The target is a peptidyl-prolyl cis-trans isomerase from the FCB group.

Target sequence: MAEVGGPPPVSGDTVTTESGLQYIVVASGDGAAPEQGQVVSVHYTGWFTDGRKFDSSVDRGEPIRFPLGTGRVIPGWDEGVALMKVGDKRRFIIPPALAYGERGHPAGIPPNSTLTFDVELVDVE

Starting nanobody (VHH), numbered sequentially along the chain: EVQLVESGGGLVQAGGSLRLSCVASGIDITYDLLAWYRQPPGNERDWVATITLLLILYADSVKGRFTVSRDNAKNTLYLQMNSLEPEDTATYYCWDEDVDIWGQGTLVTVSS

The two are predicted to dock like this:
């Protein structure tokens, strides 16, 4: 039996950026906005479009950390997280062009994968 | 200089468990796409599991039995293999996609 199906429903308008990245503002924080190259701490849960969860930092109990805007994550994440402030929660809908492309990845990522993430910016160092 | 070194393979009876390790040196694997592949005797190398910063994926044949993980402080990738079956017999390789480097492989033999 698969995990509980799909991301939980959220309310709000979908914003589409010039790159094709889409997001929905779930909650707004008042904290710091990150700058290029700063290390961010982020909680996330990720799903494929069929509702199957592929990973969650929340399930592990510890946020991930990476230097923002340096290509350490998929392009949709570098763009998307750069728009947030600490305390923000957003749903990102990331088209293949900003993820793993038409080809996907032979290490298990299907072609043309749109990836949905719920993302919380927890901290900026 | 840059290398990945697998260990933990061996002979195990069906239903048993093994934990494979892949220690990286000369590179920091924290942000890389890392994968386990396996090559059964006389066959092609098959994908087993992938871990990145953002996702963990498994081949259907191992889902629920194998768990990939990493310890960034030790620069090490792991594969926990439970409920092993004879069909899991293979040489297991770790791969870092970002630098396109493979380990030498570690042999796992599962006897019936």
């Amino acid at each position: 039996m698969a995990e509980v199906g799909g991301p939980p429903p959220v309310s709000g308008d979908t914003v589409t950026t010039e790159s094709g990245l889409q997001y929905i503002v779930v909650a707004s924080g008042d904290g710091a906005a990150p700058e290029q190259g700063q290390v961010v701490s982020v909680h996330y849960t990720g799903w494929f479009t069929d509702g199957r969860k592929f990973d969650s930092s929340v399930d592990r109990g510890e946020p991930i950390r990476f230097p923002l805007g340096t290509g350490r994550v998929i392009p949709g994440w570098d763009e998307g997280v750069a728009l947030m402030k600490v305390g923000d929660k957003r749903r990102f809908i990331i088209p293949p062009a900003l993820a793993y492309g038409e080809r996907g990845h032979p290490a298990g990522i299907p072609p043309n994968s749109t990836l949905t993430f719920d993302v919380e910016l927890v901290d900026v160092e | 200089e840059v290398q990945l070194v697998e260990s933990g393979g061996g002979l195990v009876q069906a239903g048993g468990s093994l934990r494979l390790s892949c220690v990286a040196s000369g590179i920091d694997i924290t942000y890389d796409l890392l994968a386990w592949y396996r090559q059964p005797p006389g066959n092609e190398r098959d994908w087993v599991a992938t871990i990145t910063l953002l996702l963990i994926l498994y081949a259907d044949s191992v889902k629920g039995r194998f768990t990939v993980s990493r310890d960034n402080a030790k620069n090490t990738l792991y594969l926990q293999m439970n409920s092993l079956e004879p069909e899991d017999t293979a040489t297991y390789y770790c791969w870092d996609e970002d630098v396109d480097i493979w380990g030498q492989g570690t042999l796992v033999t599962v006897s019936s």

All structures and binding outcomes described here are computed predictions, not measurements.

The first candidate carries L54→I in the binder's CDR2, and predicted affinity rises. Leucine lies against target V73, I74, W77 and F117, and isoleucine keeps all of these except V73. Since no partner is added, the gain may reflect a better fit of the β-branched side chain in this hydrophobic pocket. This candidate becomes the baseline, the design to which further mutations are applied.

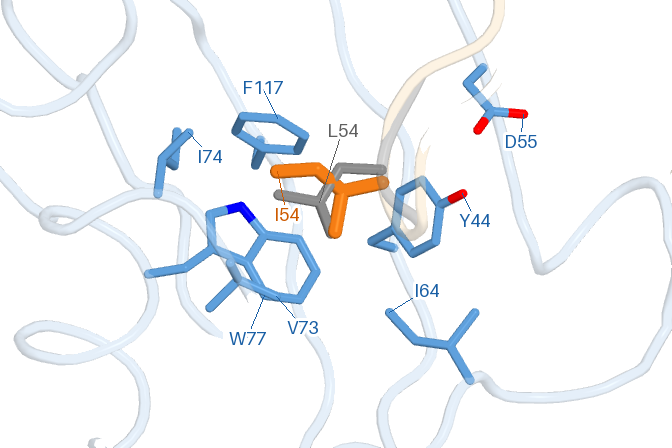
Binder L54→I, with the old side chain in gray, the new one in orange, and target residues including V73, I74, W77 and F117 in blue. Here and below, any dashes link polar atoms that lie close in one sampled model; the text counts only contacts that most of the models share.

Pairing Y31→F in CDR1 with I54→Q is computed to be unfavorable. Binder F31 retains the tyrosine's contacts with target F66, P67 and R72. Binder Q54 reaches target V73 and hydrogen-bonds to the I74 backbone, but loses F117. Burying a polar amide among nonpolar residues may cost more than the bond returns, although this candidate alone cannot separate the mutations.

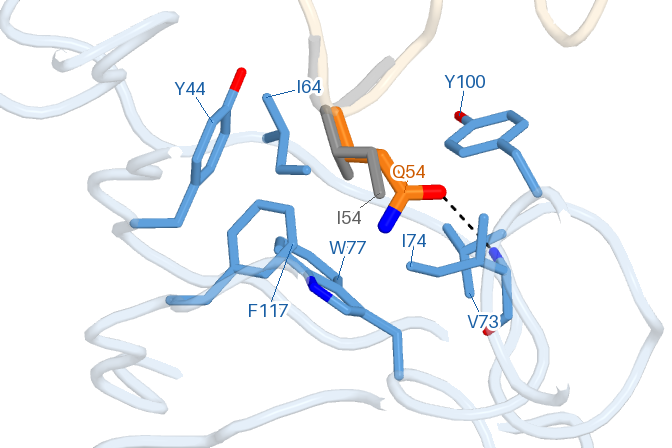
Binder I54→Q among target V73, I74, W77 and F117.

With Y31→F alone, predicted affinity is essentially unchanged, and the baseline keeps tyrosine. Either ring rests against target F66, P67 and R72, so the hydroxyl appears to add little. This also points to glutamine as the liability in the preceding pair.

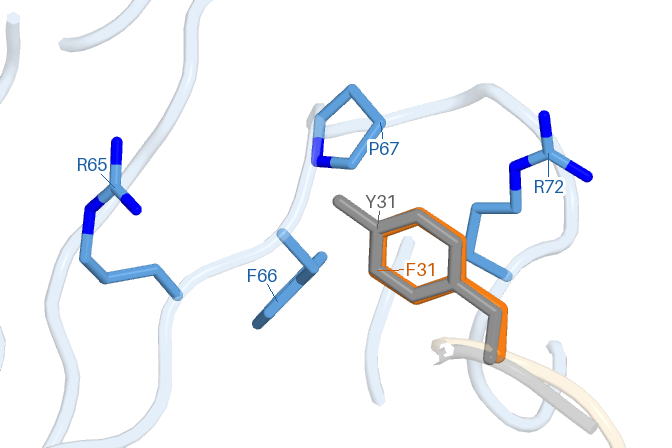
Binder Y31→F beside target R65, F66, P67 and R72.

A candidate combining Y31→I with the reversion I54→L comes out far behind in the prediction. The binder cannot be placed reliably on the target, so its new contacts are unknown. Leucine has already fared worse than isoleucine at position 54, and removing the ring at position 31 plausibly adds to the cost.

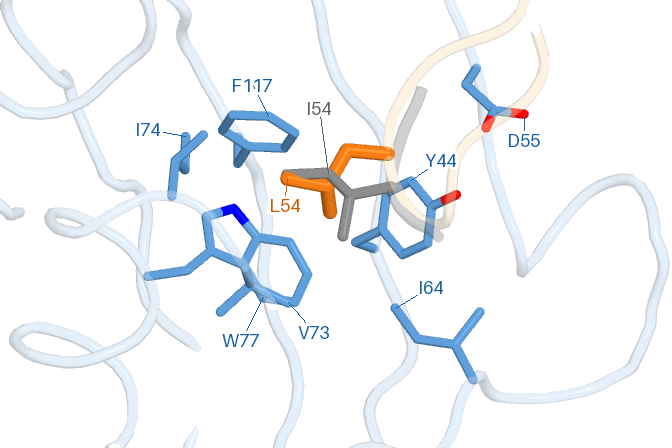
Binder I54→L, shown with target V73, I74, W77 and F117.

Y31→I by itself makes predicted affinity fall sharply. Isoleucine still touches target R72 but no longer reaches F66 or P67, and binder L53 loses contact with target I64. Hydrophobicity alone seems insufficient at position 31, where a broad, flat ring can cover a surface that a short, branched side chain cannot.

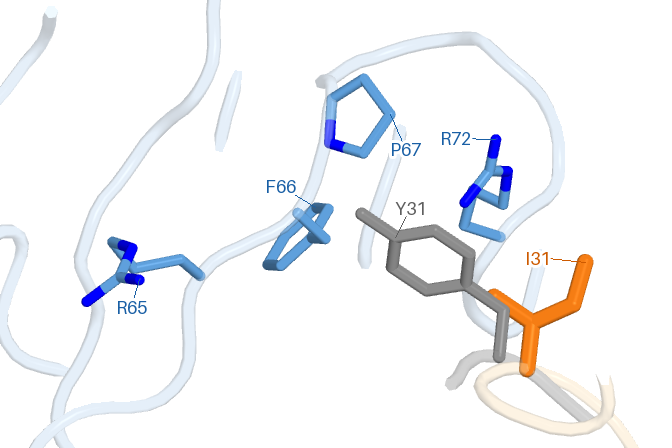
Binder Y31→I next to target F66, P67 and R72.

Y31→I together with L55→F in CDR2 is computed to be strongly unfavorable. In the baseline, binder L55 lies against target F54, Y100 and I109, with its backbone hydrogen-bonded to target D55; the candidate yields no dependable complex for comparison. Because Y31→I is very costly alone, the effect of the phenylalanine cannot be judged.

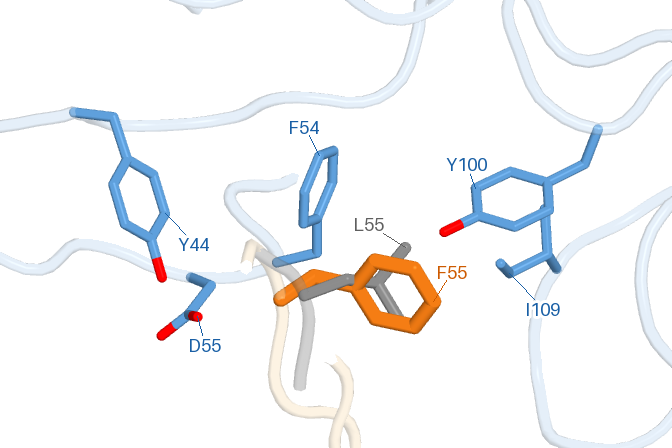
Binder L55→F with target F54, D55, Y100 and I109.

When I54→F and L55→F are introduced together, predicted affinity falls steeply. The binding arrangement is too uncertain to interpret. Adjacent aromatic rings may overfill the space that the aliphatic pair occupies against target W77, F117, Y100 and I109, but neither mutation can be singled out.

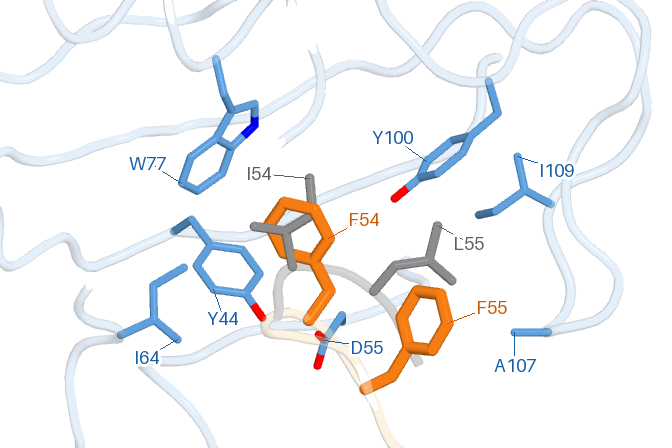
Binder I54→F and L55→F amid target Y44, W77, Y100 and I109.

L53→W, also in CDR2, comes out far behind in the prediction. The baseline leucine sits against target I64 and F66, both in strands, while its backbone hydrogen-bonds to target Y44. With tryptophan, no well-defined binding mode emerges. The indole may be too bulky for this site.

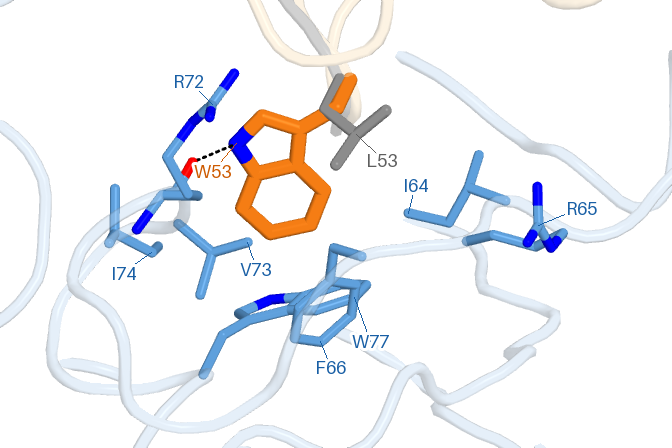
Binder L53→W near target I64, F66, V73 and W77.

At the same position, L53→K causes a large fall in predicted affinity. The binder's placement is again unresolved. Lysine would bring a charge to the nonpolar surface of target I64 and F66, near R65 and R72, so desolvation and repulsion are possible causes. The baseline still carries only L54→I.

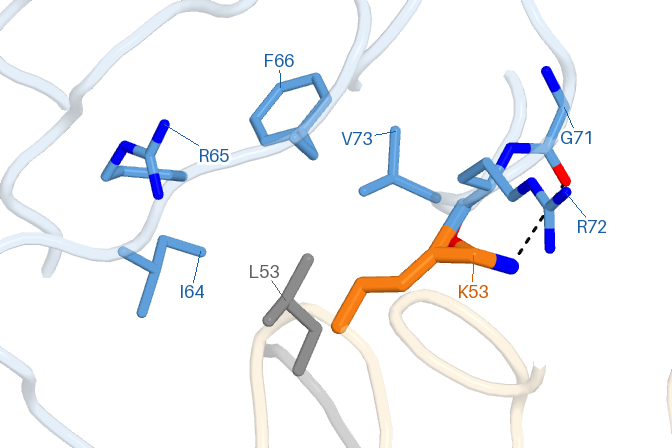
Binder L53→K alongside target I64, R65, F66 and R72.

The CDR1 mutation L33→F is computed to be favorable. Leucine touches only target H105, whereas phenylalanine also reaches Y100, A107 and I109. The larger ring appears to fill space along this target loop, outweighing the packing lost between binder T50 and target A107. F33 joins I54 in the baseline.

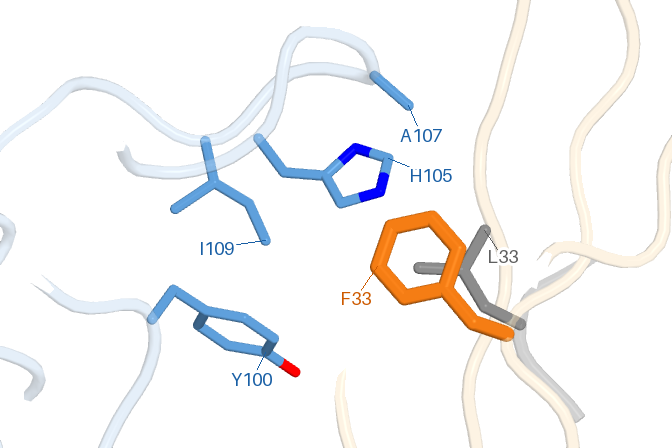
Binder L33→F with target Y100, H105, A107 and I109.

Predicted affinity falls sharply with Y31→S and L55→V. Serine keeps target R72 but gives up F66 and P67, and binder L53 trades target I64 for R72 and V73. Valine retains target F54 and the backbone hydrogen bond to D55, while exchanging I109 for Y100. The losses around position 31 resemble those of Y31→I, suggesting a shared cause, though the shorter side chain at 55 may contribute.

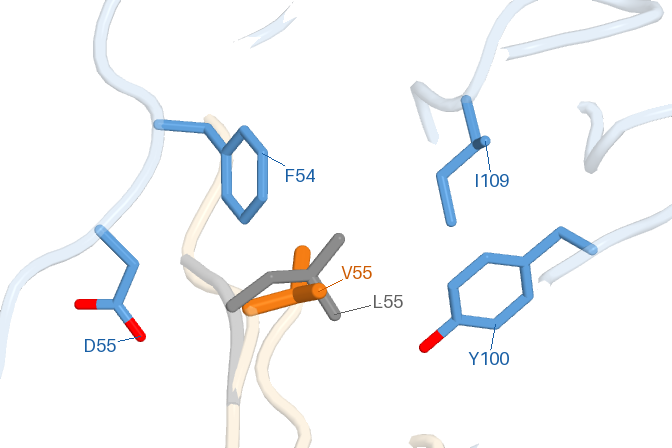
Binder L55→V beside target F54, D55, Y100 and I109.

The single mutation L53→F is computed to be strongly unfavorable. Phenylalanine keeps target I64 and F66 and adds V73, and binder I54 now touches target Y44, but the hydrogen bond from the position 53 backbone to Y44 disappears. The ring may displace the CDR2 backbone, at a cost that the extra nonpolar contact does not repay.

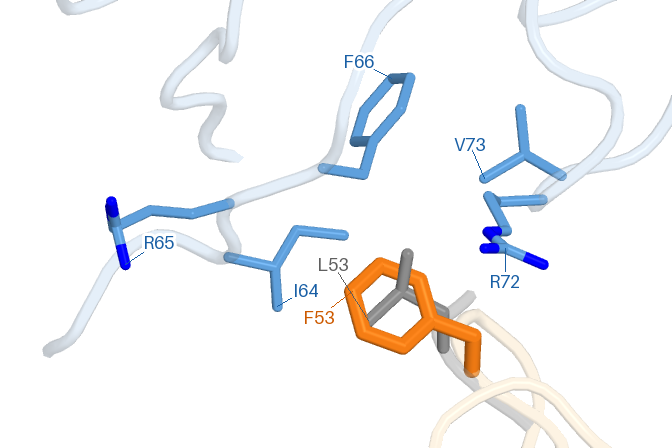
Binder L53→F among target I64, F66, R72 and V73.

The candidate bearing Y31→L and L55→F comes out far behind in the prediction. Binder L31 loses target F66, keeps P67 and R72, and forms a backbone hydrogen bond to R72, which also gains salt bridges with binder D32 and D98. Binder F55 adds target Y100 and L115 but loses the backbone hydrogen bond to D55. The many new contacts do not explain the outcome; the missing ring at 31 or crowding at 55 may outweigh them.

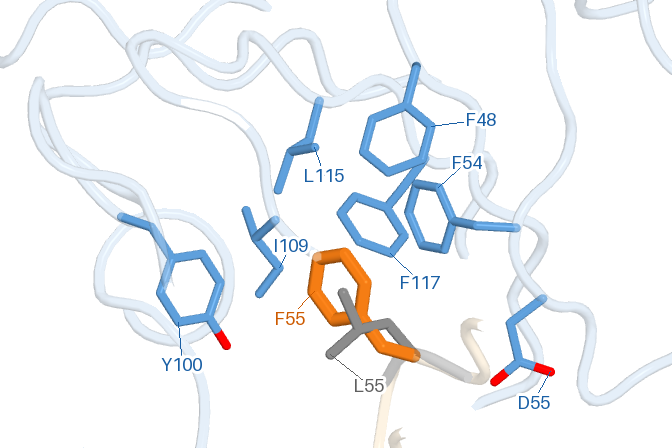
Binder L55→F with target F54, D55, Y100, I109 and L115.

With T52→M in CDR2, predicted affinity falls. Threonine only grazes target Y100, while methionine lies against it. Binder L53 and I54 both gain target V73, and the backbone hydrogen bond to target D55 passes from binder L55 to I56. These changes suggest that the longer side chain nudges CDR2 into a less suitable position.

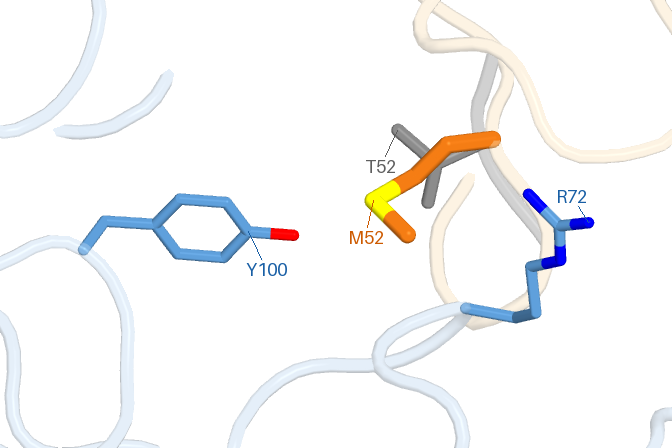
Binder T52→M near target R72 and Y100.

Combining L53→Q with W95→H in CDR3 is computed to be highly unfavorable. In the baseline, these binder positions contact the target's I64 and F66 patch and H105, respectively, but the candidate has no trustworthy bound structure. The result agrees with the other replacements of L53, although a contribution from W95→H cannot be excluded.

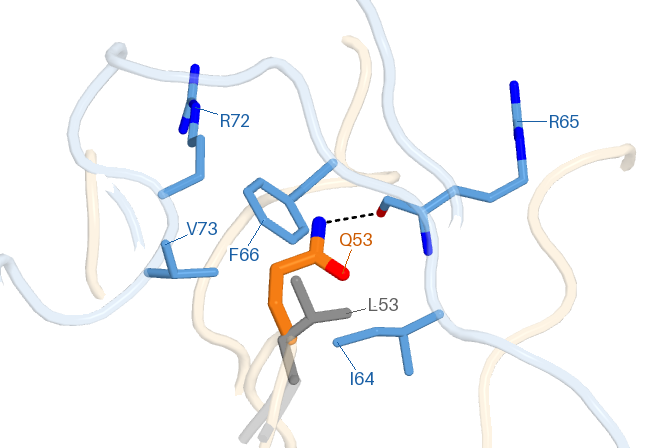
Binder L53→Q next to target I64, F66, R72 and V73.

I56→R in CDR2, paired with E97→D in CDR3, comes out ahead in the prediction. Arginine keeps the contact with target D55 and extends to R60, although this brings like charges together. Aspartate stays against target H105 and adds a hydrogen bond that glutamate lacks, and binder L55 picks up target Y100. The new bond and added packing plausibly outweigh any repulsion, but neither mutation can be credited separately. Both enter the baseline.

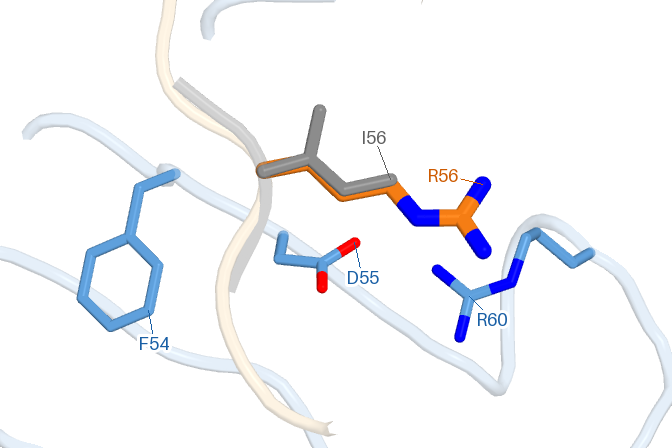
Binder I56→R alongside target F54, D55 and R60.

D97→S leaves predicted affinity about level, so aspartate stays. Serine loses the packing against target H105 but preserves the hydrogen bond. A short hydrogen-bonding side chain therefore seems sufficient here, with or without a negative charge.

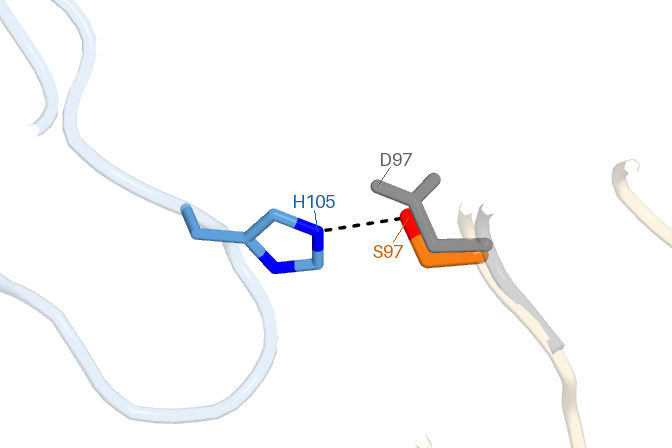
Binder D97→S beside target H105.

For Y31→S with F33→H, predicted affinity falls by a wide margin. Serine again touches only target R72, and binder L53 leaves target I64 and F66 while gaining R72. Histidine keeps target Y100 and H105 and hydrogen-bonds to Y100, but loses A107 and I109. Nonpolar contact thins at both sites, and either mutation or both could be responsible.

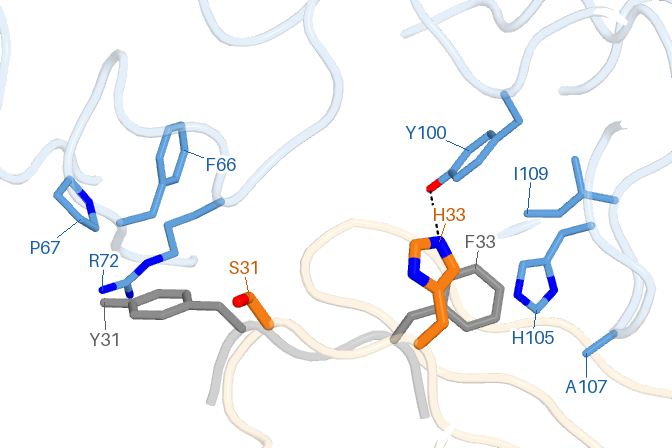
Binder Y31→S and F33→H with target F66, P67, R72, Y100, H105, A107 and I109.

T52→S is computed to be roughly neutral, and the baseline keeps threonine. The marginal contact with target Y100 gives way to no consistent contact, suggesting that the threonine methyl group contributes little.

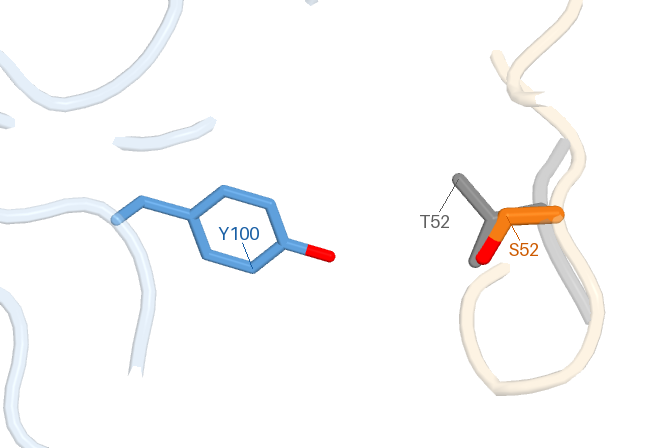
Binder T52→S near target Y100.

The best design overall carries L33→F, L54→I, I56→R and E97→D. It comes out far ahead of the starting nanobody in the prediction, and its interface is modelled with confidence.

Final sequence: EVQLVESGGGLVQAGGSLRLSCVASGIDITYDFLAWYRQPPGNERDWVATITLILRLYADSVKGRFTVSRDNAKNTLYLQMNSLEPEDTATYYCWDDDVDIWGQGTLVTVSS

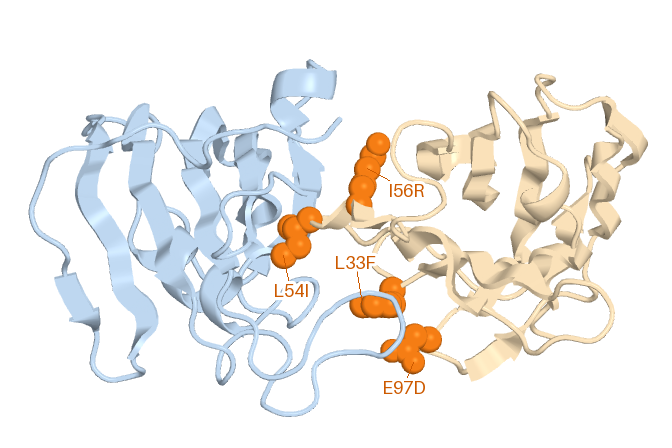
The final complex, with the target in pale blue, the binder in pale orange, and side chains that differ from the start as orange spheres.

The predictions favor a binder with medium-sized aliphatic side chains at the center of CDR2. Binder L53 covers target I64, F66 and V73 while its backbone hydrogen-bonds to Y44, and binder I54 fits against target I74, W77 and F117. Binder L55 meets target F54, Y100 and I109; its replacements fare poorly, though always alongside other mutations. In CDR1, aromatic rings are preferred: tyrosine or phenylalanine at 31 for target F66, P67 and R72, and phenylalanine at 33 for the target loop from Y100 to I109.

Around this core, the predictions favor a small residue at binder position 52 and, as a pair, arginine at 56 and a short side chain at 97 that hydrogen-bonds to target H105. Binder W47, T50, L57 and W95 also contact the target's H105 to I109 stretch, but their individual importance is untested. The changes to avoid are removing the ring at 31, placing aromatic or polar residues at 53 and probably at 54, and lengthening 52 to methionine. Added contacts tend not to raise predicted affinity when they come at the expense of the core's packing or backbone position.